Side-chain substitutions in a minibinder against a gammaproteobacterial BLUF domain-containing protein

Target sequence: MVIRLIYVSSATRRLDEDELVFLLNQARSRNERQQVTGLLLHAGGNFIQVLEGSEEDVEAIYHSIQKDERNKGHIVIEKGPISERAFPHWTMGFEDLTPDRKAKVKGYSEFLNREMKPDEILNNADYLVSILYEFKKNI

Starting binder, 83 residues: SELSIFELIFVLFIVADAIAKKRAGEMKEDTITAKIPTPDGILPVEINLRKKSADFFKLTITYEDKDGKKREQEAVILVFFFN

Predicted starting complex, target first:
């Protein structure tokens, strides 16, 4: 069973380009044995990461990342089975949303009025995912 | 004036789609025009995507803030493939 895990975290300090290249090389070395694919975005002291693979392998990598001193404050935004192959076929659409997720999207304009702190992201994870799915359909 | 983590998640989706299209040979452009939600409404952004290696991309996000001032924010995308 292939799952997707999306999470955010904060960098413990600002990373320069050499440190990011080093992080990439370490991640490649760790993940090659575990059949995990994904993306990591780094900007403004934040990390956003997508991991795809078996639940066992994705969780092992996520736990390893949680111990990495270069990041902290990890918040899971999405975790669940995916029916399509992993990257680069990122095709999840709003047709895949459950009715309860559609209902949560109604109030996203108030949600958008704020910068999100880590605890606020955690408390609103399902809502944030619903907004992301709606806007992915429209881009 | 920097984009928040919320806006950057939308940038991630946009760039992930662009990288997938480029790898499939379906997109040659390095500049992506998109619209993302913000507290002040829909924000037009321009994303310049620069390939540094097979799995390392740099991007510059250009937009106008709520005061009409042009802003740029840099980000890095790392892609992990295992076959």

The site was a mostly hydrophobic stretch of the target's sheet and nearby helices. The binder's first helix lay against target Leu39, Leu41, Ile48, Trp90 and Leu132, while its fourth strand made backbone hydrogen bonds to target Gly38, Leu40 and His42. All structures and binding outcomes here were computed, not measured. Each variant was made from the best design so far and compared with it, and every substitution was in the binder.

1. Ile9 to Trp, Pro39 to Gln and Phe56 to Tyr appeared inconsequential for predicted binding. In the first helix, Trp9 kept target Ile48, Ile77 and Leu132 and also reached Ile6 and Leu128. Tyr56, in the third strand, covered target Val21 and Leu24 as Phe had. Loop residue Gln39 lost target Leu112, and two helix contacts disappeared, so gains and losses may have cancelled. The starting design stayed.

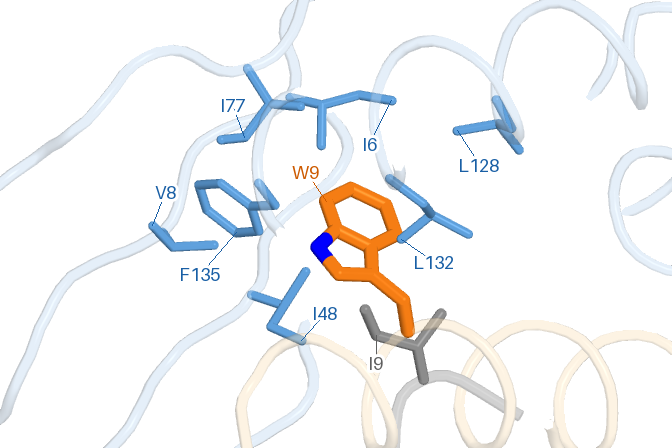
Ile9 to Trp, with the old side chain gray, the new one orange, and target residues including Ile6, Ile48 and Leu132 blue. Each close-up shows one of several predicted models, with close polar atoms joined by dashes; a bond that most other predictions lack is treated as absent in the text.

2. Swapping in Glu2 to Gln, Ile5 to Val and Leu78 to Pro gave a far weaker predicted binder, which could not be placed reliably. Glu2 had only grazed the target, and Ile5 had sat against target Val8, Asn46 and Ile48. Leu78 had touched target Leu24 and hydrogen-bonded to its Leu40 backbone. Proline lacks an amide hydrogen and distorts strands, making it the likeliest cause, though it was not tested alone.

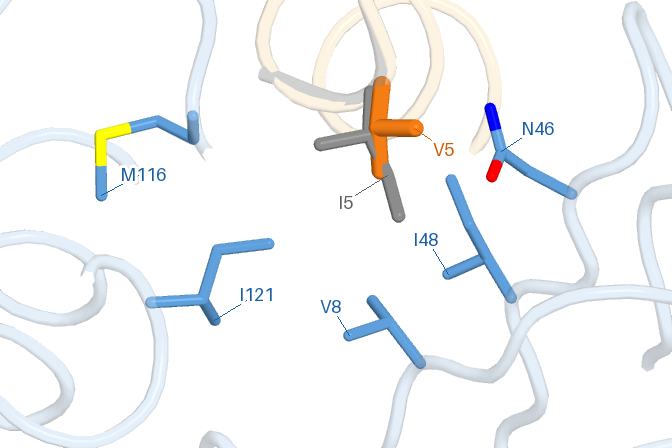
Ile5 to Val, laid onto the earlier pose beside target Val8, Asn46 and Ile48.

3. Lys35 to Val, Pro37 to Phe and Val79 to Ser may have left the binder about equally potent, by prediction. In the first strand, position 35 stayed off the target, and Phe37 lost proline's contacts with target Leu112 and Phe135. Ser79 only brushed target Leu39, where valine had rested. The pose shifted and these losses seemed tolerable, but nothing was carried forward.

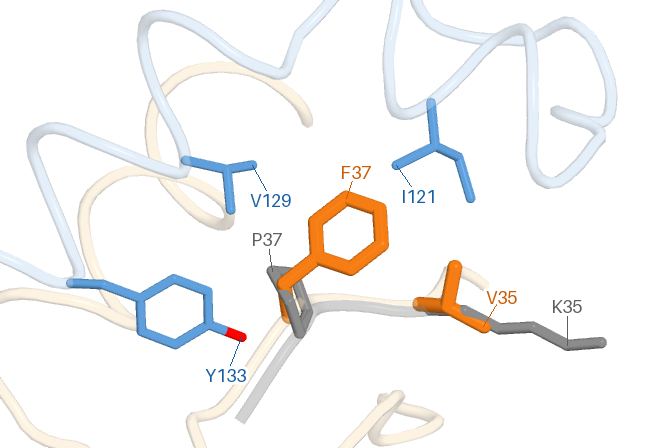
Pro37 to Phe and Lys35 to Val, with target Ile121, Val129 and Tyr133.

4. With Glu2 to Asn, Ala20 to Leu and Tyr63 to Trp in place, the target was predicted to be engaged better. Ala20, in the first helix, had hardly reached target Pro88, whereas leucine met target Phe87, Trp90 and Phe94 in a shifted pose. Neither Asn2 nor Trp63 held a steady contact. Covering that aromatic patch was a plausible source of the gain, although the substitutions were not separated. All three were kept.

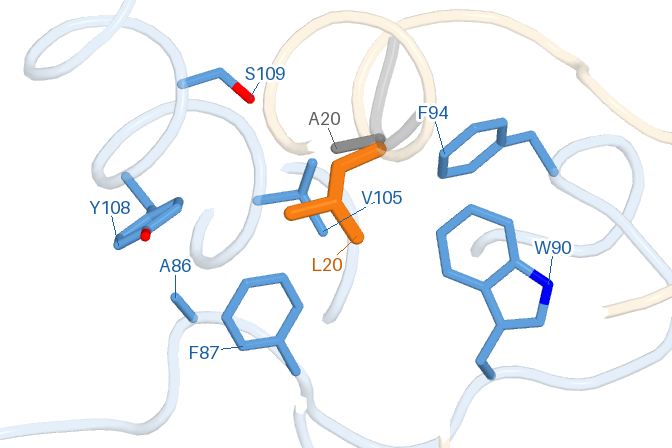
Ala20 to Leu, with target Phe87, Trp90 and Phe94.

5. If Leu12 to Met were made, the prediction indicated, binding would probably be improved. Both side chains reached from the helix to target Leu39, Leu41 and Ile48. The pose adjusted, bringing binder Leu8 onto target Ile48, Ala75 onto target Leu41 and Phe81 onto target Leu39, while contacts with target Ala43 and Trp90 were lost. Flexible, unbranched methionine may have fitted this hydrophobic surface more easily. It was carried forward.

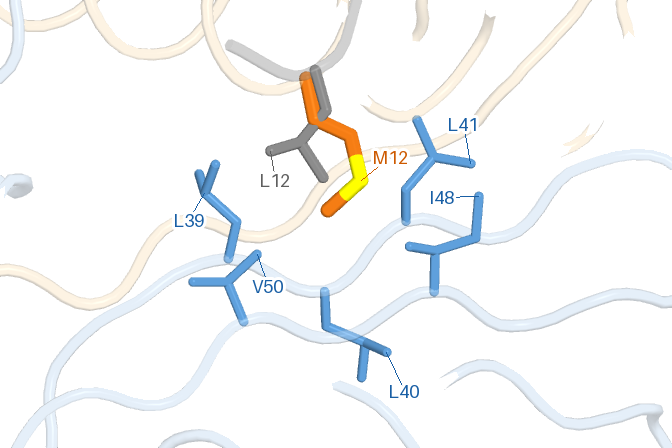
Leu12 to Met, with target Leu39, Leu41 and Ile48.

6. Asp17 to Val appeared highly detrimental to predicted binding. The aspartate, in the first helix, had lightly touched target Trp90 and Thr91. Valine instead lay against target Phe135, with the binder in a different pose. The new hydrophobic contact brought no net benefit, which suggested that the small acidic side chain had helped set the binder's orientation.

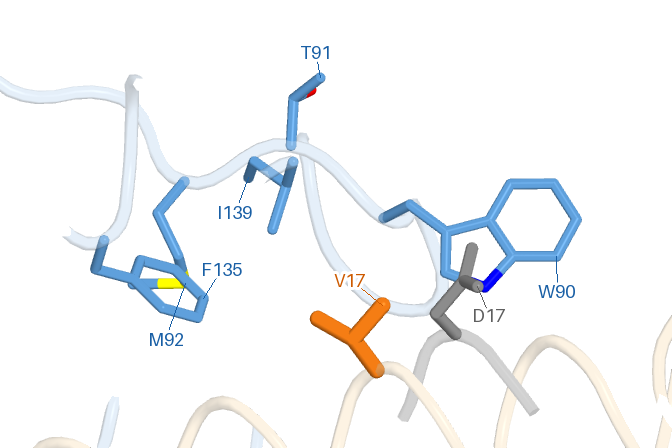
Asp17 to Val, with target Trp90, Thr91 and Phe135.

7. Bringing in Ala16 to Gly, Ile42 to Leu and Ile77 to Lys left a far weaker predicted binder with no dependable pose. Ala16 had nestled against target Leu39 and Phe87, Ile77 had skirted target Leu39 through Leu41, and Ile42 had made no lasting contact. Glycine could have loosened the helix, and lysine could have put a charge beside the hydrophobic strand pairing. Either might have been enough.

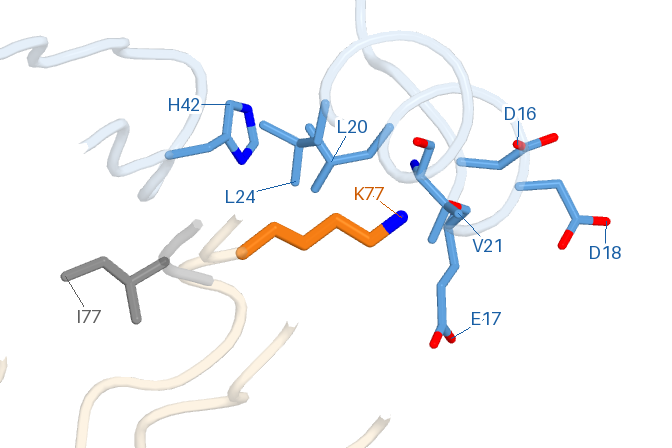
Ile77 to Lys, laid onto the earlier pose with target Leu20, Leu24 and His42.

8. Ile14 to Lys, Ile36 to Trp and Phe56 to Thr may have left predicted potency about where it was. Positions 14 and 36 both lost touch with target Phe94, and Lys14 just reached target Asn113. Thr56 traded the ring's packing against target Val21 and Leu24 for a hydrogen bond to target Arg28. Position 56 therefore seemed not to need an aromatic residue. The set was not kept.

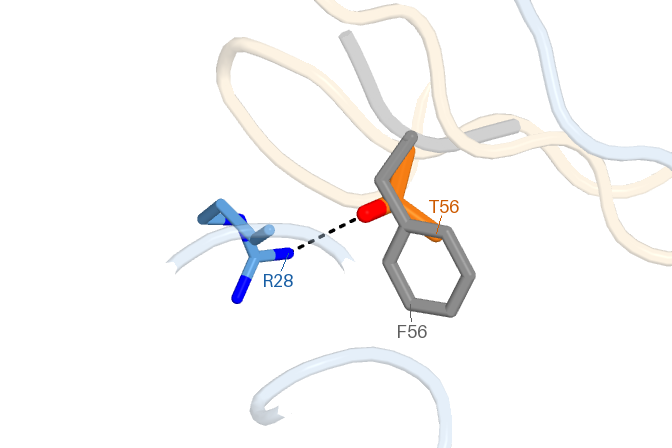
Phe56 to Thr, with target Arg28.

9. With Phe10 to Leu, Pro37 to Met and Lys52 to Pro in place, modelled engagement of the target was worse. Phe10 had spanned target Phe94, Leu132 and Phe135, but the smaller leucine held only Leu132. Position 37 remained marginal, and Pro52 gave up a faint contact with target Glu17. Reduced hydrophobic coverage or a proline in the second strand could each have explained the decline.

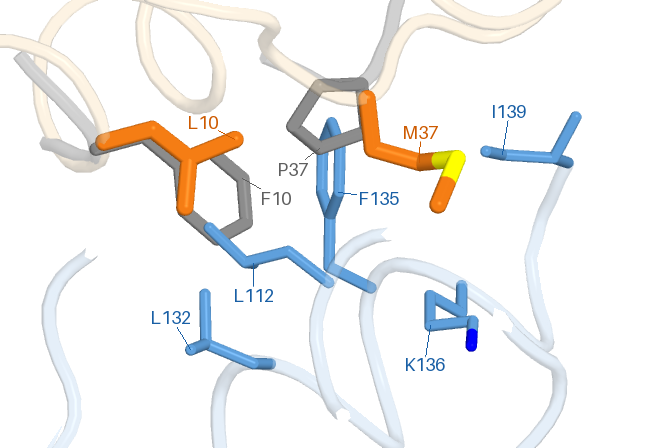
Pro37 to Met and Phe10 to Leu, with target Leu112, Leu132 and Phe135.

10. If Phe6 to Ile, Met12 to Leu and Leu20 to Glu were made, binding would be expected to suffer. Ile6 lost the ring's contacts with target Leu112 and Leu128. Leu12 kept methionine's partners and added target Val50, while Glu20 stayed against target Pro88. Undoing the helpful methionine probably contributed, and a carboxylate against nonpolar proline may have too, but these three helix changes were not separated here.

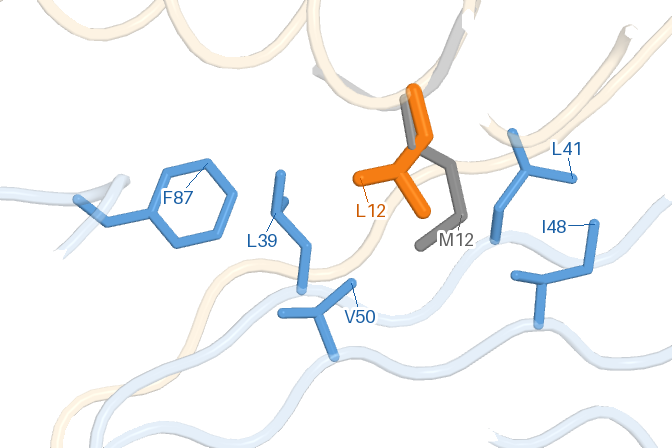
Met12 to Leu, with target Leu39, Leu41, Ile48 and Val50.

11. Phe6 to Ile, Lys35 to Pro and Phe56 to Met appeared beneficial to predicted binding. Ile6 lost target Leu112 and only grazed Leu128, Pro35 lost target Phe94, and Met56 retained target Val21 and Leu24. Those contacts did not explain the gain. Elsewhere, binder Met12 picked up target Leu40, Ala75 target Ala43, and Val76 target Leu24, so the centre of the interface may have settled more closely. All three were carried forward.

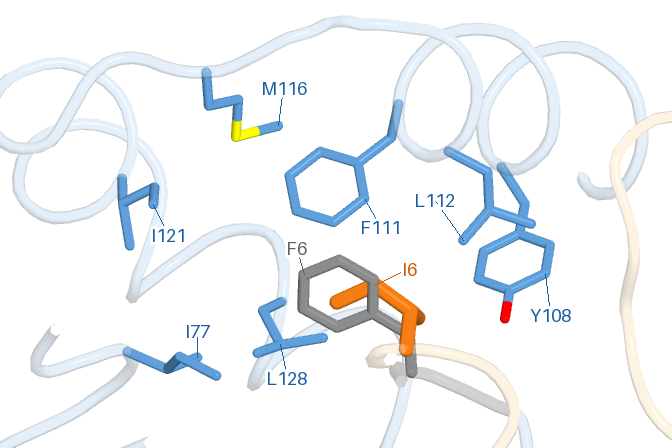
Phe6 to Ile, with target Phe111, Leu112 and Leu128.

12. Swapping in Glu74 to Ile, Ala75 to Glu and Phe82 to Leu produced a much weaker binder in the prediction. Ile74 lost light contacts around target His42. Glu75 kept target Ala43 but lost Leu41, and Leu82, in the terminal loop, kept target Thr37 but lost Gln35. Binder Phe80 also left target Val36 and Leu51. A charge in alanine's nonpolar spot, a smaller residue at 82, or both may have unseated the fourth strand.

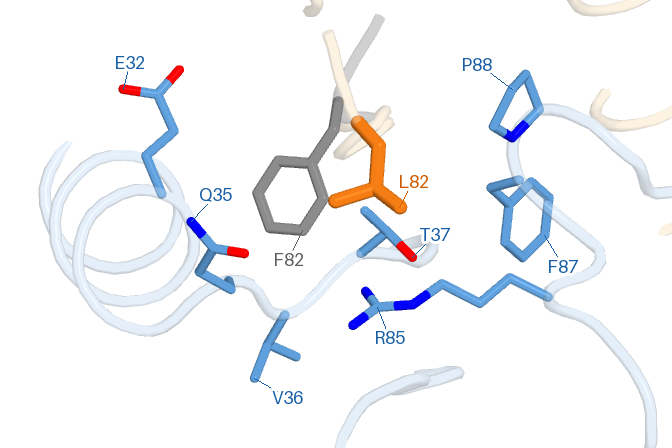
Phe82 to Leu, with target Gln35, Val36 and Thr37.

13. Leu20 to Met, Pro39 to His and Val79 to Thr may have rendered the binder far less potent, as modelled. Met20 still skimmed target Pro88 but no longer Trp90, His39 newly brushed target Leu112 and Asn113, and Thr79 kept target Leu39. The pose shifted, breaking the salt bridge from binder Lys52 to target Glu17. The small local changes did not explain so large a drop, especially as serine had been tolerated at 79.

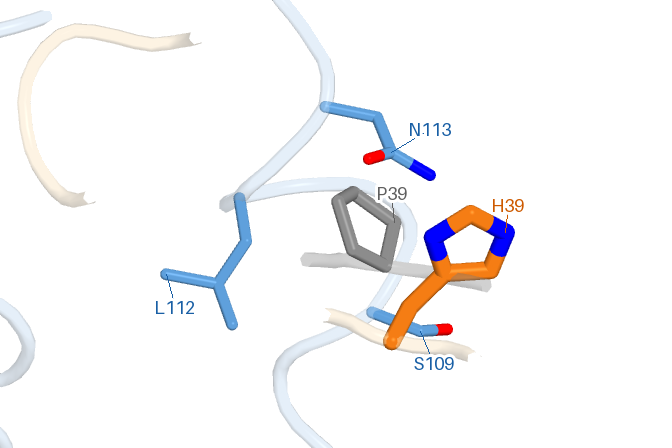
Pro39 to His, with target Ser109, Leu112 and Asn113.

14. With Asp17 to Glu in place, the target was predicted to be engaged far worse. Aspartate had rested against target Thr91, whereas glutamate only grazed Thr91 and Met92. Farther along the helix, binder Ile5 and Leu8 both left target Ile48, although other contacts formed. Since the charge was unchanged, the extra methylene probably mattered, perhaps by nudging the helix out of position.

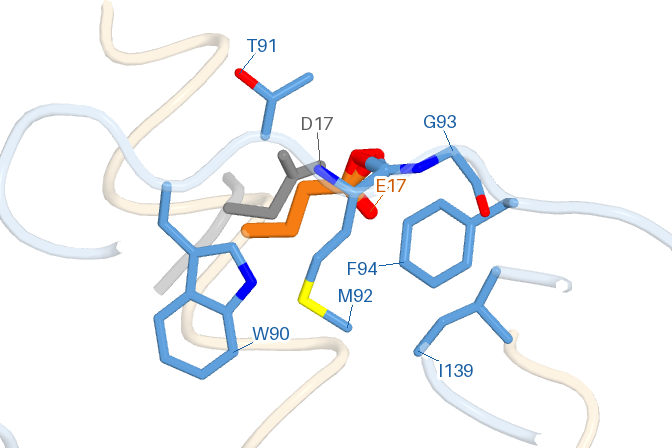
Asp17 to Glu, with target Trp90, Thr91 and Met92.

15. If Ile6 to Phe, Asp17 to Glu and Ile77 to Val were made, binding would probably be compromised, according to the prediction. Phe6 reached target Phe111, Leu112 and Leu128, and Val77 sat more firmly on target Leu39 and Leu41 than isoleucine had. Glu17 again loosened the contact with target Thr91. The decline was smaller than with Glu17 alone, so the added packing may have partly compensated.

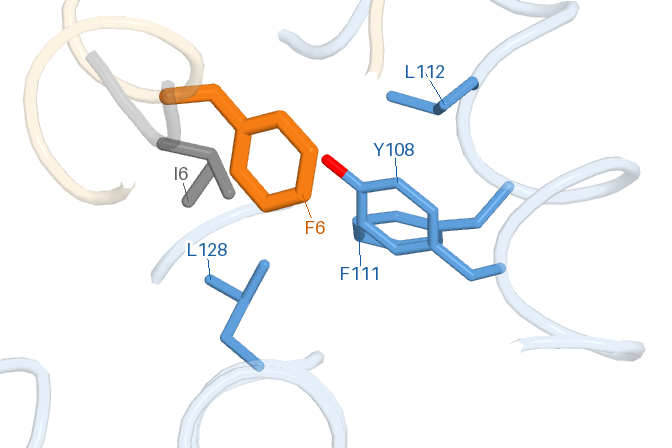
Ile6 to Phe, with target Phe111, Leu112 and Leu128.

16. Phe10 to Glu, Phe13 to Val and Pro39 to Ser appeared detrimental to computed binding. Glu10 lost target Leu132. Phe13 had bridged target Val50, Phe87 and Trp90, but valine reached only Trp90. Position 39 had no steady contact either way. Removing two large rings from the helix's hydrophobic face was the likely cost, though their shares were unknown.

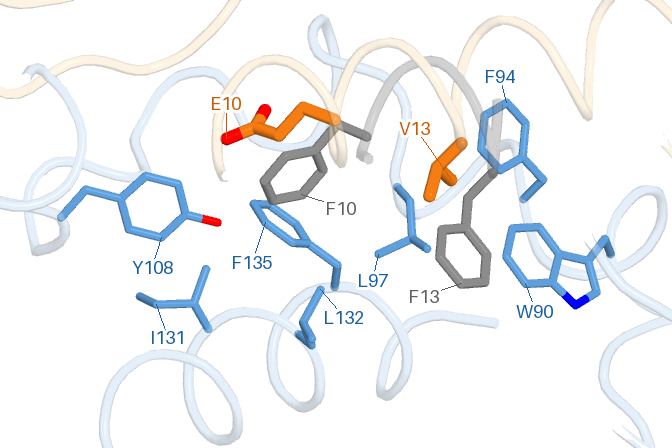
Phe13 to Val and Phe10 to Glu, with target Trp90, Leu132 and Phe135.

17. Swapping in Thr38 to Tyr gave a variant predicted to bind much like the best design so far. The loop threonine had made no lasting contact, and tyrosine only skimmed target Tyr108 and Leu112, while binder Met12 lost target Leu40. This edge of the interface seemed to have room for a ring without rewarding it, and threonine stayed.

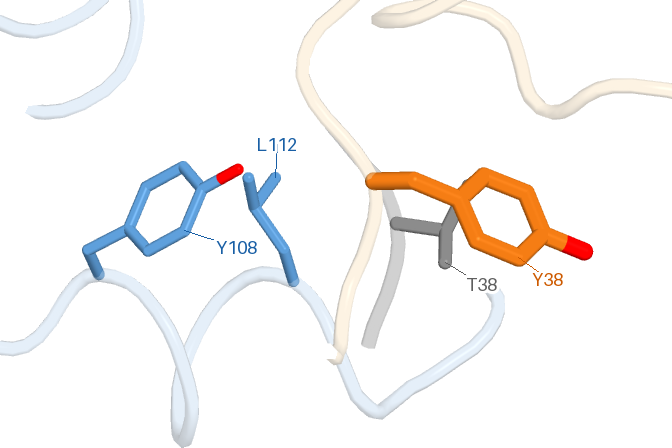
Thr38 to Tyr, with target Tyr108 and Leu112.

18. Asp17 to Tyr may have made the binder far less potent, by prediction. Tyrosine gave up target Thr91 for a glancing contact with Trp90. As the pose shifted, binder Met12 lost target Leu40, Phe13 lost target Val50, and Asp55 no longer lay against target Arg28. Like valine and glutamate, the bulky ring apparently could not reproduce the fit of a short, polar aspartate.

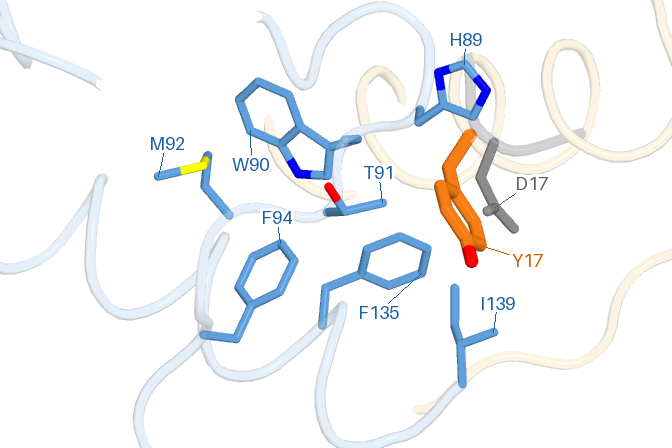
Asp17 to Tyr, with target Trp90, Thr91 and Met92.

The best design overall was variant 11, which had a confidently modelled interface and was predicted to bind far better than the start. It carried Glu2 to Asn, Phe6 to Ile, Leu12 to Met, Ala20 to Leu, Lys35 to Pro, Phe56 to Met and Tyr63 to Trp.

Final sequence: SNLSIIELIFVMFIVADAILKKRAGEMKEDTITAPIPTPDGILPVEINLRKKSADMFKLTITWEDKDGKKREQEAVILVFFFN

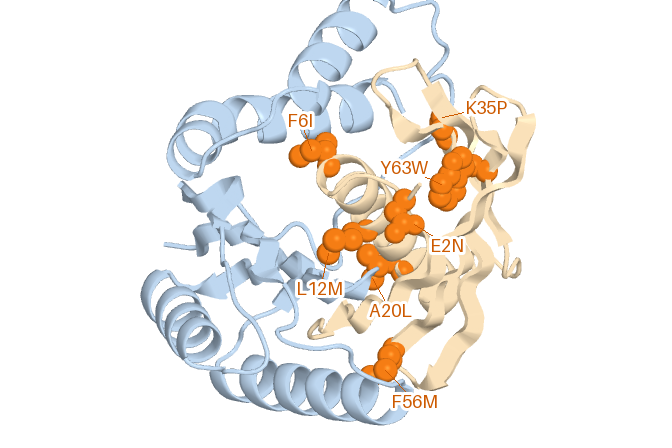
The final complex, with the target pale blue, the binder pale orange, and side chains that differ from the start as orange spheres.

Against this target, the predictions favored a hydrophobic helix face beside a paired strand. On the binder's helix, Ile5, Leu8 and Ile9 covered target Ile48, Phe10 met target Leu132, and Phe13 and Ala16 sat by target Phe87. The clearest preferences came from single substitutions: methionine over leucine at 12, against target Leu39 through Leu41, and aspartate over valine, glutamate or tyrosine at 17, beside target Thr91.

Along the binder's fourth strand and tail, they favored intact backbone hydrogen bonds from Val76, Leu78 and Phe80, with mostly nonpolar side chains from Ala75 to Phe82. Binder Met56 covered target Val21 and Leu24, flanked by salt bridges from Lys52 to target Glu17 and from Asp55 to target Arg28. Binder Leu20 and Met56 were supported only as members of successful groups.

The predictions argued most firmly against replacing binder Asp17. On the less certain evidence of combined substitutions, they also disfavored proline at 52 or 78, glycine at 16, charges at 20, 75 or 77, and removing the rings at 10, 13 or 82. Extra bulk at binder positions 36 to 38 brought no predicted gain.